# Side-chain swaps in a nanobody against an Erwinia heme-binding protein

The starting design is a 125-residue nanobody that sits against a mostly helical patch of its target, a heme-binding protein from Erwinia.

Target sequence: MSGYNAVVSSQPEGWSDKTVASQIQPSRSFKLADALLLGQFVREHAAEFGVPVVFSMVDAQGTQRHFFSMDHAMLISHQLAYQKAWTAASLRMTTEKLGQQVQPDMELAGLQYTPGICCIGGGLPFWSGGQLLGAVGVSGGRVYQDIAIARFALAQFSRTRYPLEYSHHYKELACIQAQRG

Starting nanobody: DVQLVESGGGSVQAGGSLRLSCAASGKDLFFYEMGWFRQAPGKEREGVAAGRFALGKTYYADSVKGRFTVSLDNAENTVYLQMNSLKPEDTALYYCAAVEYLTKPNLNPKEYDYWGQGTQVTVSS

Structure prediction before any mutation:
Amino acid sequence: MSGYNAVVSSQPEGWSDKTVASQIQPSRSFKLADALLLGQFVREHAAEFGVPVVFSMVDAQGTQRHFFSMDHAMLISHQLAYQKAWTAASLRMTTEKLGQQVQPDMELAGLQYTPGICCIGGGLPFWSGGQLLGAVGVSGGRVYQDIAIARFALAQFSRTRYPLEYSHHYKELACIQAQRG
Amino acid sequence: DVQLVESGGGSVQAGGSLRLSCAASGKDLFFYEMGWFRQAPGKEREGVAAGRFALGKTYYADSVKGRFTVSLDNAENTVYLQMNSLKPEDTALYYCAAVEYLTKPNLNPKEYDYWGQGTQVTVSS
């Protein structure tokens, strides 16, 4: 291990993947401006669907960084948008995937009864460079519309601002495995 | 990333029908912009049809409008191109393509990120 870094300085010792190279990659921080931009994309896509939604974005620690309710959005969606975002960030899993995992006789079936957990699709975590940046929650339309609005907004952000990873199948699993390794 | 595999091509007489399939692995095509493209020998690749299925929107080149229909089977994660009233001019190598985001429906091949290998359609007189 290089002595330059007083024991590999500020980088977590992970340990021993140093070989890697030694070039440190800075972690990306998801700023308030980024959250506002993502919210703008959600509003635009919700308008395209003709669906008034509530939007919530939480950071990797579950702290809400941005929230809005479109005119005429349903009252219940205020709670659900936040709960979808918080659940997705907490479990590093889309709430659609969680909904599949809480079906009867599935291993996580009991989790749906935990206060604050939402198992309805429309919550999506997102990463940059393998680091969780947070999660978005959208509520107000049919479940597939909530999911599509969130995905389209994340895809638009990823294409126009900087790349994000937000797949709910393969990236989520790989991220979980990396944490355990 | 998504991997796309086309099938269903073949030879048919003019006026006949074919259905092309584009199966995807790993990713839910419902949330992608999907397009069908074709390339005849000596010509540039051109857009034929596109689907933004989450919005329930489809778009067709004028040359195939009314004859071709694009659709998605969510359960099989497979996009179809139903081609009816086929003409010799439809003879080409057909590709499916996908992209996560387009500002608007688009038949420009340069806007699509993921491509299949293609399936040949030959329409004889």
């Amino acid at each position: 291990m290089s002595g330059y870094n007083a024991v590999v300085s500020s980088q977590p010792e992970g340990w021993s993947d140093k070989t890697v190279a030694s070039q440190i990659q800075p972690s990306r921080s998801f700023k308030l401006a980024d959250a506002l931009l993502l919210g703008q994309f959600v509003r635009e896509h919700a308008a395209e669907f003709g669906v008034p939604v509530v939007f919530s974005m939480v950071d990797a620690q579950g702290t809400q960084r941005h929230f809005f309710s479109m005119d005429h959005a349903m009252l219940i969606s205020h709670q659900l948008a936040y709960q979808k975002a918080w659940t997705a960030a907490s479990l590093r899993m889309t709430t659609e995937k969680l909904g599949q995992q809480v079906q009867p006789d599935m291993e996580l079936a009991g989790l749906q009864y935990t206060p604050g957990i939402c198992c309805i699709g429309g919550g999506l975590p997102f990463w940059s460079g393998g680091q969780l940046l947070g999660a978005v929650g959208v509520s107000g339309g049919r479940v597939y519309q909530d999911i599509a609005i969130a995905r389209f907004a994340l895809a638009q952000f990823s294409r126009t601002r900087y790349p994000l990873e937000y797949s709910h199948h393969y990236k989520e699993l790989a991220c979980i495995q990396a944490q355990r390794g | 990333d998504v991997q796309l595999v086309e099938s269903g091509g073949g030879s048919v007489q003019a006026g006949g029908s074919l259905r092309l399939s584009c199966a995807a692995s790993g990713k839910d095509l419902f949330f992608y912009e999907m397009g069908w493209f074709r390339q005849a020998p000596g010509k540039e690749r051109e857009g034929v049809a596109a689907g933004r299925f989450a919005l329930g929107k489809t778009y067709y080149a004028d040359s195939v409008k009314g004859r071709f229909t694009v659709s998605l089977d969510n359960a099989e994660n497979t996009v179809y191109l139903q081609m009816n009233s086929l003409k010799p001019e439809d003879t080409a190598l057909y590709y499916c393509a996908a992209v996560e985001y387009l500002t608007k429906p688009n038949l420009n091949p340069k806007e699509y990120d993921y491509w299949g290998q293609g399936t040949q359609v030959t329409v004889s007189s």

Residues are numbered sequentially along each chain, without an antibody numbering scheme. All structures and outcomes here are computed, and none is measured.

In CDR1, the nanobody's Phe30 rests on the target's Tyr144, and Phe31 lies against Ile147, Ala148 and Arg151. In CDR2, Arg52 forms a salt bridge with the target's Glu48 and joins Ala54 and Leu55 around its Phe152. In CDR3, Glu100 hydrogen-bonds to the target's Tyr166, Tyr101 meets His45, Ala155 and Gln156, and Asp113 pairs with Arg159.

Each step alters the nanobody and is compared with the baseline, the best design so far.

## L55F+E111A

Keep, cut or indifferent on L55F+E111A? Cut: predicted binding worsens sharply.

Leu55 nestles against the target's Glu48, Phe49 and Phe152, while Glu111 only grazes Arg159. The variant has no reliable placement. A rigid ring may crowd the leucine's site, and alanine removes a negative charge near an arginine, but the effects cannot be separated.

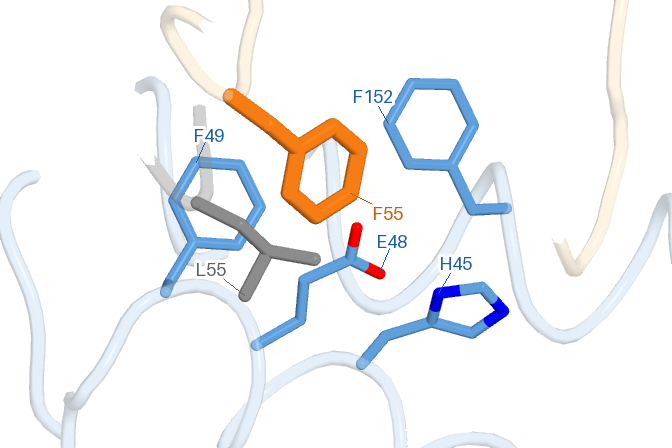
L55F near the target's His45, Glu48, Phe49 and Phe152, with the old side chain gray, the new one orange and target residues blue. These views use one predicted model apiece and draw its polar contacts as dashes; the description keeps to bonds found in a majority of the models.

## F31H

Is F31H predicted to strengthen or weaken binding? To weaken it greatly.

Phe31 covers the target's Ile147, Ala148 and Arg151, and with histidine no convincing complex forms. The smaller, more polar ring probably suits this largely nonpolar surface poorly.

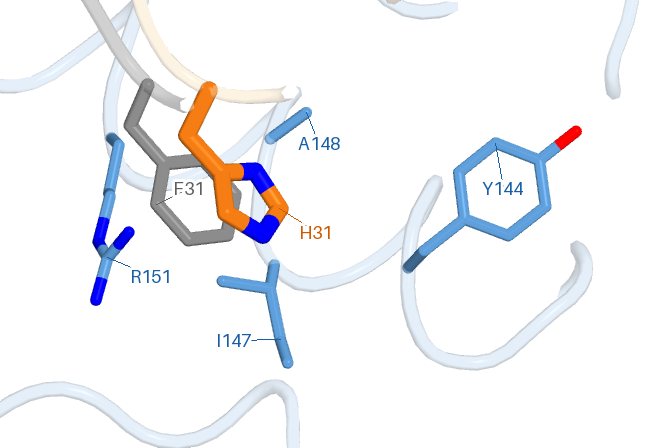
F31H beside the target's Tyr144, Ile147, Ala148 and Arg151.

## F31Q+E100V

Is F31Q+E100V a stronger binder? No, it is predicted to be much weaker.

Glutamine removes the ring from the target's Ile147 patch, and valine's side chain cannot make Glu100's hydrogen bond to the target's Tyr166. Either loss could explain why the variant finds no dependable position.

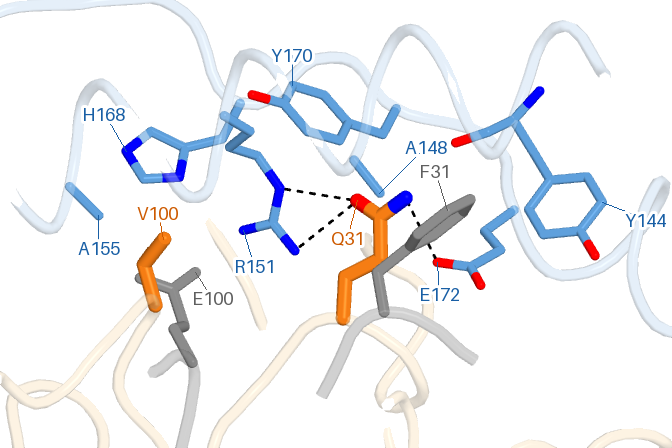
F31Q+E100V, with target residues including Tyr144, Ala148, Arg151 and Ala155.

## F31Q+R52I

Which way does F31Q+R52I move predicted binding? Steeply downward.

Besides losing the ring at 31, the nanobody gives up the charge that pairs Arg52 with the target's Glu48. No clear binding arrangement emerges. The blame cannot be divided, though every replacement for Phe31 so far is more polar and lacks its six-membered ring.

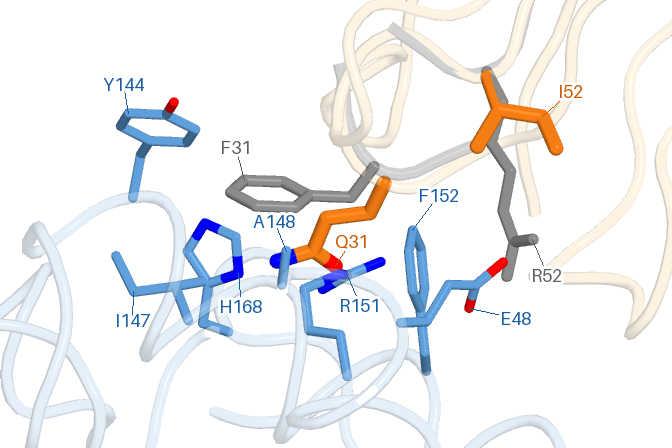
F31Q+R52I overlaid on the earlier pose, with target residues including Glu48, Ile147, Arg151 and Phe152.

## G26I

How does G26I change binding? It boosts it in the prediction, and this variant becomes the baseline.

Gly26 brushes the target's His169 and Tyr170, while Ile26 has no lasting contact, so direct packing does not explain the gain. Isoleucine restricts the backbone more than glycine and may help shape CDR1.

The nanobody also shifts. Its Ala54 now rests on the target's Phe49, Leu55 keeps Glu48 and Phe49, and Glu100 gains a salt bridge to Arg151.

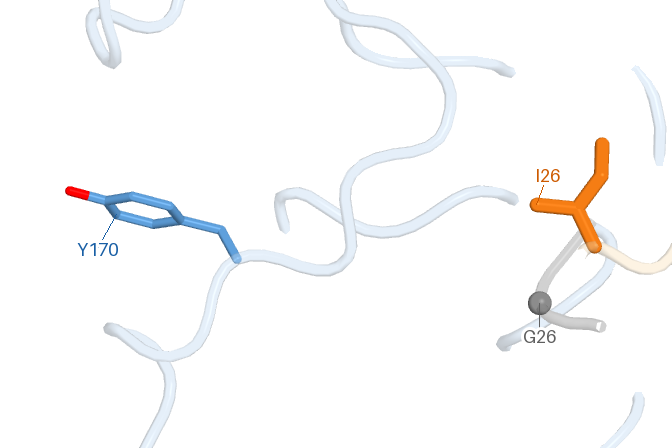
G26I with the target's Tyr170.

## L55I

What is the call on L55I: keep, cut or indifferent? Cut, as modelled binding worsens.

Leu55 touches the target's Glu48 and Phe49. In a shifted pose, isoleucine keeps Phe49 but trades Glu48 for Phe152. The two side chains are similarly oily and equal in size, so shape probably matters: isoleucine branches closer to the backbone.

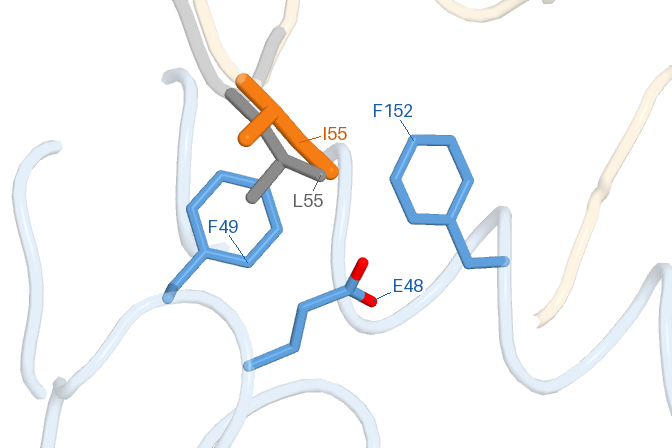
L55I among the target's Glu48, Phe49 and Phe152.

## Y32R+R52K

Should Y32R+R52K strengthen or weaken binding? It is predicted to weaken it severely.

Tyr32 skims the target's Arg151, and Arg52 pairs with Glu48. The variant cannot be placed with confidence. Arginine at 32 may be repelled by Arg151, whereas lysine at 52 preserves the charge, but neither swap is tested alone.

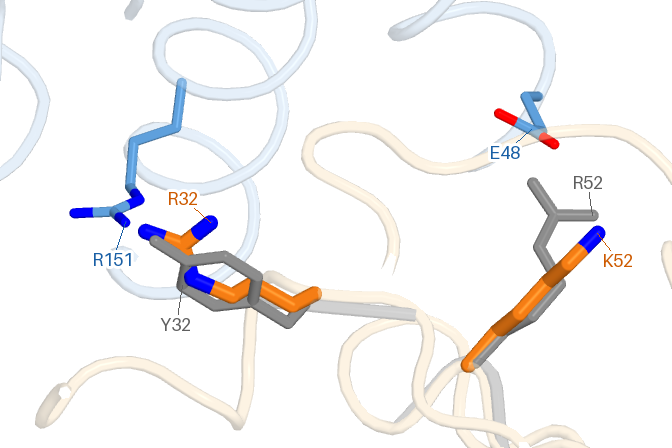
Y32R+R52K superimposed on the earlier pose, with the target's Glu48 and Arg151.

## E100L

Does E100L make a stronger binder? No, a far weaker one is predicted.

Glu100 forms a salt bridge with the target's Arg151, hydrogen-bonds to Tyr166 and lies against Ala155. Leucine offers similar bulk without either polar interaction, and no trustworthy pose remains. Together with the earlier valine variant, this suggests that nonpolar packing is insufficient here.

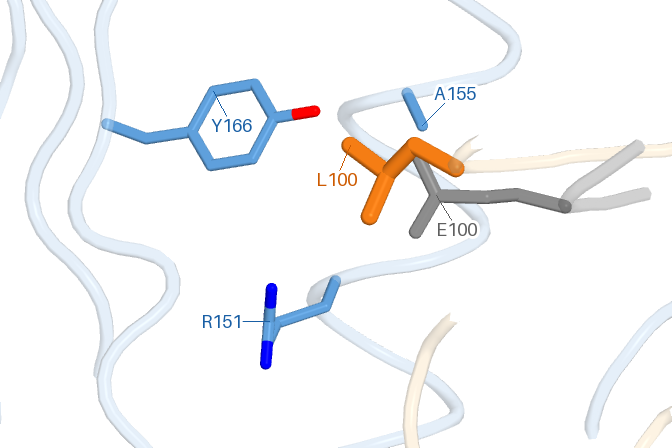
E100L near the target's Arg151, Ala155 and Tyr166.

## A54L+V99E

In which direction does A54L+V99E take binding? Far downward, by the prediction.

Ala54 sits on the target's Phe49, and Val99 has only glancing contact with Arg159. The variant's placement is uncertain. Leucine may be too large for the alanine's space, or a charge at 99 may disturb the base of CDR3.

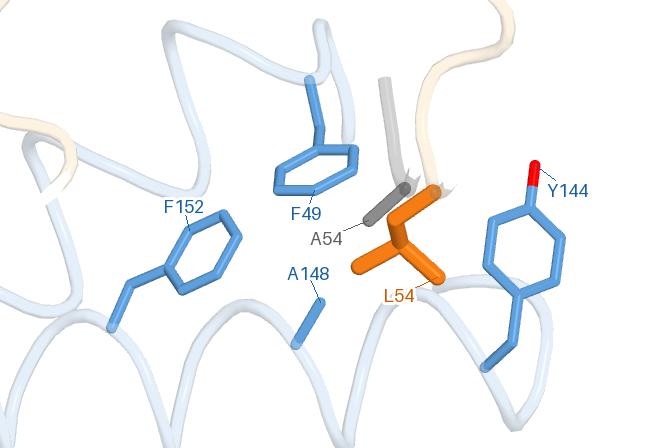
A54L laid onto the earlier pose, with the target's Phe49, Tyr144, Ala148 and Phe152.

## L55Q

What does L55Q do to binding? It erodes predicted binding.

Where leucine packs against the target's Glu48 and Phe49, glutamine hydrogen-bonds to Glu48 and touches Phe49 and Phe152 as the pose shifts. A new hydrogen bond need not be a gain, since polar groups must shed water to form it. Leucine's particular nonpolar shape seems the better fit.

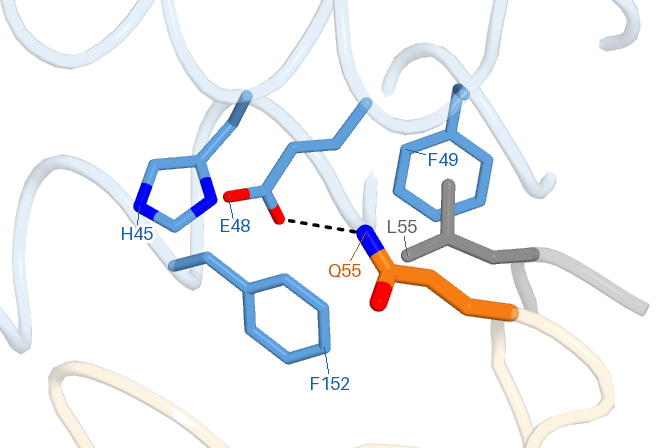
L55Q with the target's His45, Glu48, Phe49 and Phe152.

## A54V+L55I

Is A54V+L55I one to keep, cut or shrug at? Cut; expected binding falls a long way.

Ala54 touches the target's Phe49, while valine also reaches Tyr144 and Phe152. Ile55 retains Glu48 and Phe49, and the nanobody moves. Wider contact is no guarantee of better fit. The loss exceeds that of L55I alone, suggesting that bulk at 54 adds a cost.

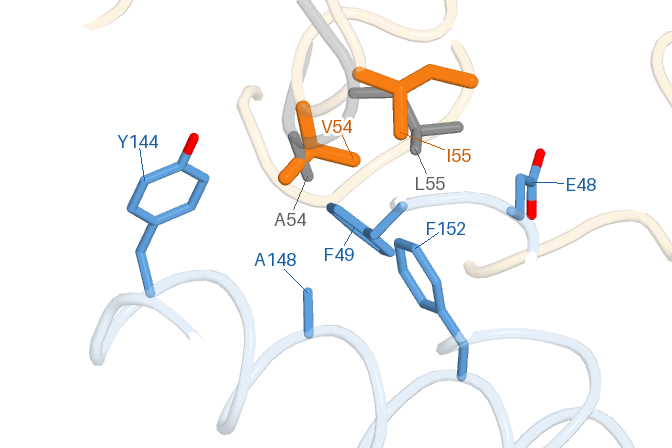
A54V+L55I against the target's Glu48, Phe49, Tyr144, Ala148 and Phe152.

## A54L+L55I

Is A54L+L55I expected to strengthen or weaken binding? To weaken it drastically.

Both original residues lean on the target's Phe49, and the variant has no credible pose. Again the result is worse than L55I alone. Every variant that enlarges Ala54 fares badly, which points to limited room, although each carries a second swap.

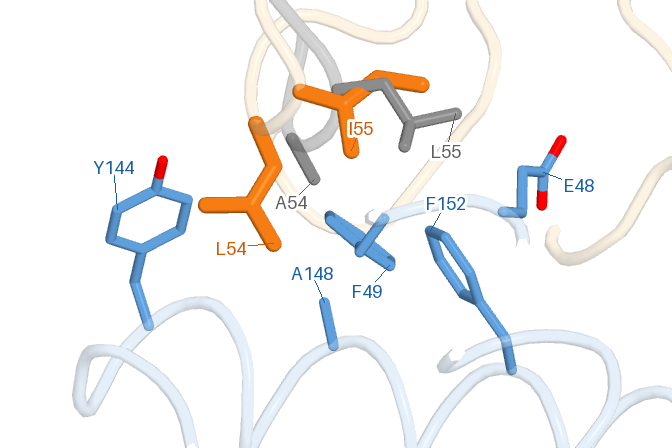
A54L+L55I overlaid on the earlier pose, with the target's Glu48, Phe49, Tyr144, Ala148 and Phe152.

## F31Y+E33Q

Is the F31Y+E33Q variant a stronger binder? Yes, it is predicted to be much stronger, and both swaps enter the baseline.

Unlike histidine or glutamine, tyrosine preserves phenylalanine's ring, and it keeps the target's Ile147, Ala148 and Arg151. Glu33 grazes the target's Phe152, while neutral Gln33 makes no steady contact.

Elsewhere, the nanobody's Tyr101 gains a hydrogen bond to the target's Arg159, and Leu102 settles against His45 and Glu48. Glu100 loses its salt bridge to Arg151, so that pairing appears dispensable. The gain may come from this reseating of CDR3, and neither swap can claim it alone.

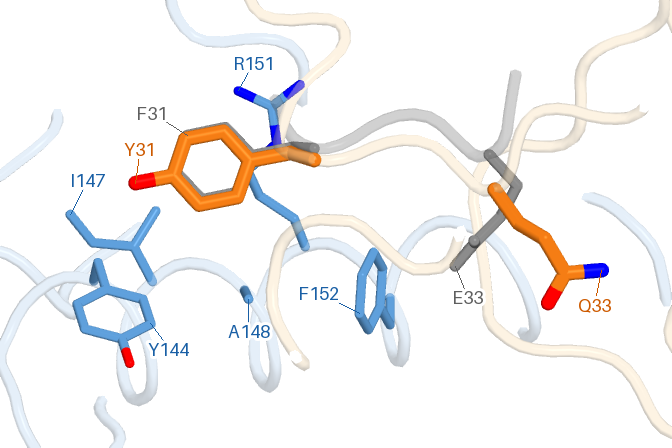
F31Y+E33Q with the target's Tyr144, Ile147, Ala148, Arg151 and Phe152.

## I26G+L55I

Which way does binding go with I26G+L55I? The prediction drops sharply.

Neither residue at 26 holds a contact, and Ile55 touches the target's Glu48 and Phe49 just as leucine does. However, the nanobody's Tyr101 loses its hydrogen bond to the target's Arg159. The swaps may act indirectly, through how the loops sit.

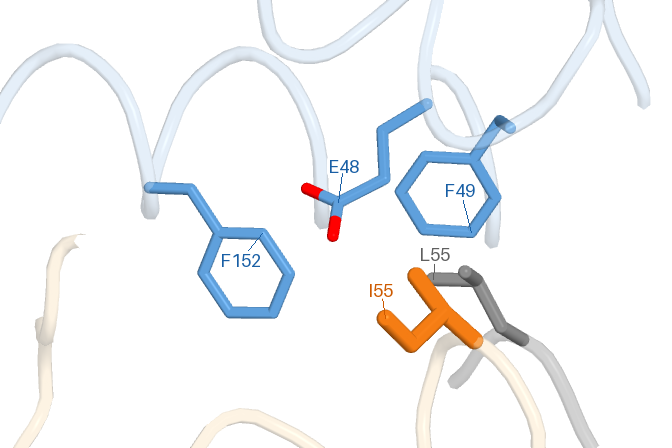
L55I beside the target's Glu48, Phe49 and Phe152.

## I26G

How does I26G alone affect binding? It erodes it heavily in the prediction.

Ile26 has no steady partner on the target, yet restoring glycine leaves no well-defined complex. Contacts cannot account for this, but it agrees with the earlier gain from G26I and with a role in supporting the loop.

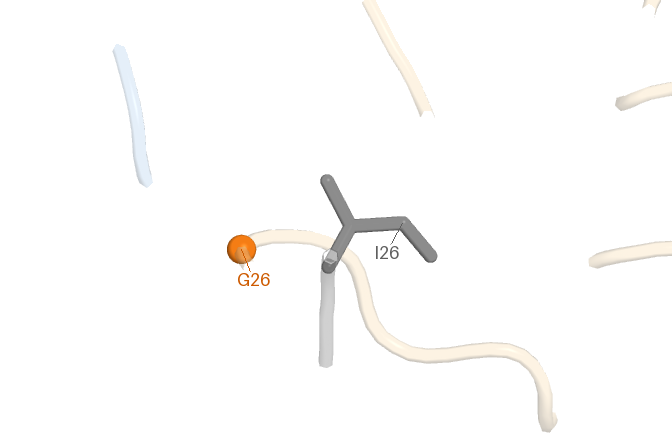
I26G laid onto the earlier pose, with no target residue close enough to draw.

## R52K+L102P

Keep, cut or indifferent on R52K+L102P? Keep: predicted binding improves, and both swaps are carried forward.

Lys52 maintains arginine's salt bridge to the target's Glu48, which suggests that Y32R was the larger problem in the earlier pairing. Leu102 touches the target's His45, Glu48 and Phe152, while proline keeps only Phe152.

The nanobody's Glu111 gains a salt bridge to the target's Arg159, although Ala54 leaves Phe49 and Lys104 loses a salt bridge to Glu48. Proline may stiffen CDR3 in a useful shape, but its contribution is not isolated.

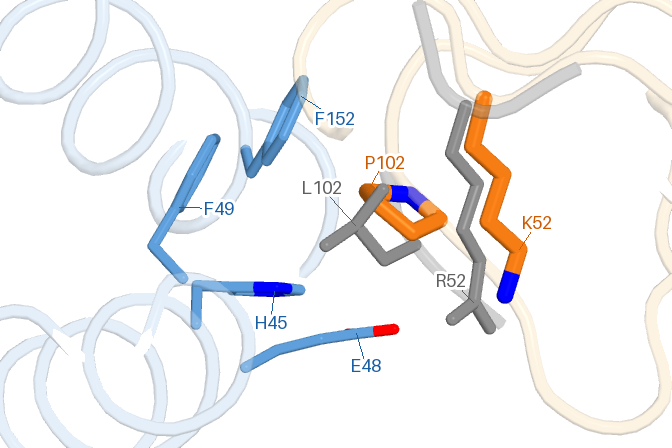
R52K+L102P with the target's His45, Glu48, Phe49 and Phe152.

## What the target wants from a binder

The best design overall is G26I+F31Y+E33Q+R52K+L102P. It has a confidently modelled interface and is predicted to bind far better than the start.

Final nanobody: DVQLVESGGGSVQAGGSLRLSCAASIKDLFYYQMGWFRQAPGKEREGVAAGKFALGKTYYADSVKGRFTVSLDNAENTVYLQMNSLKPEDTALYYCAAVEYPTKPNLNPKEYDYWGQGTQVTVSS

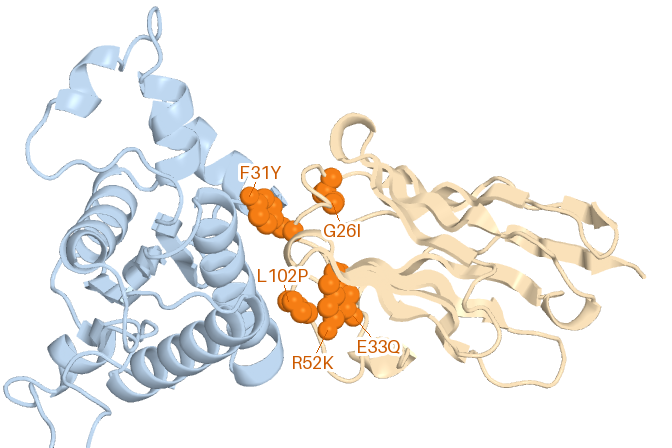
The final complex, with the target pale blue, the nanobody pale orange and side chains that differ from the start as orange spheres.

In CDR1, the predictions favor a six-membered aromatic ring at 31 over the target's Ile147, Ala148 and Arg151, alongside Phe30 on Tyr144. They also prefer isoleucine to glycine at 26, despite its lack of steady contact. In CDR2, they favor a positive charge at 52 for the target's Glu48, a small residue at 54, and leucine at 55 against Glu48 and Phe49.

In CDR3, the favored design keeps Glu100 hydrogen-bonded to the target's Tyr166 and Pro102 on Phe152, while Tyr101 spans His45, Phe152, Ala155, Gln156 and Arg159. That arginine is a hub, taking hydrogen bonds from the nanobody's Tyr101 and the backbone of Lys110 and Glu111, plus salt bridges from Glu111 and Asp113.

The predictions argue against histidine or glutamine at 31, nonpolar replacements for Glu100, and even conservative swaps of Leu55. On the weaker evidence of paired swaps, they also discourage bulk at 54 and a positive charge at 32.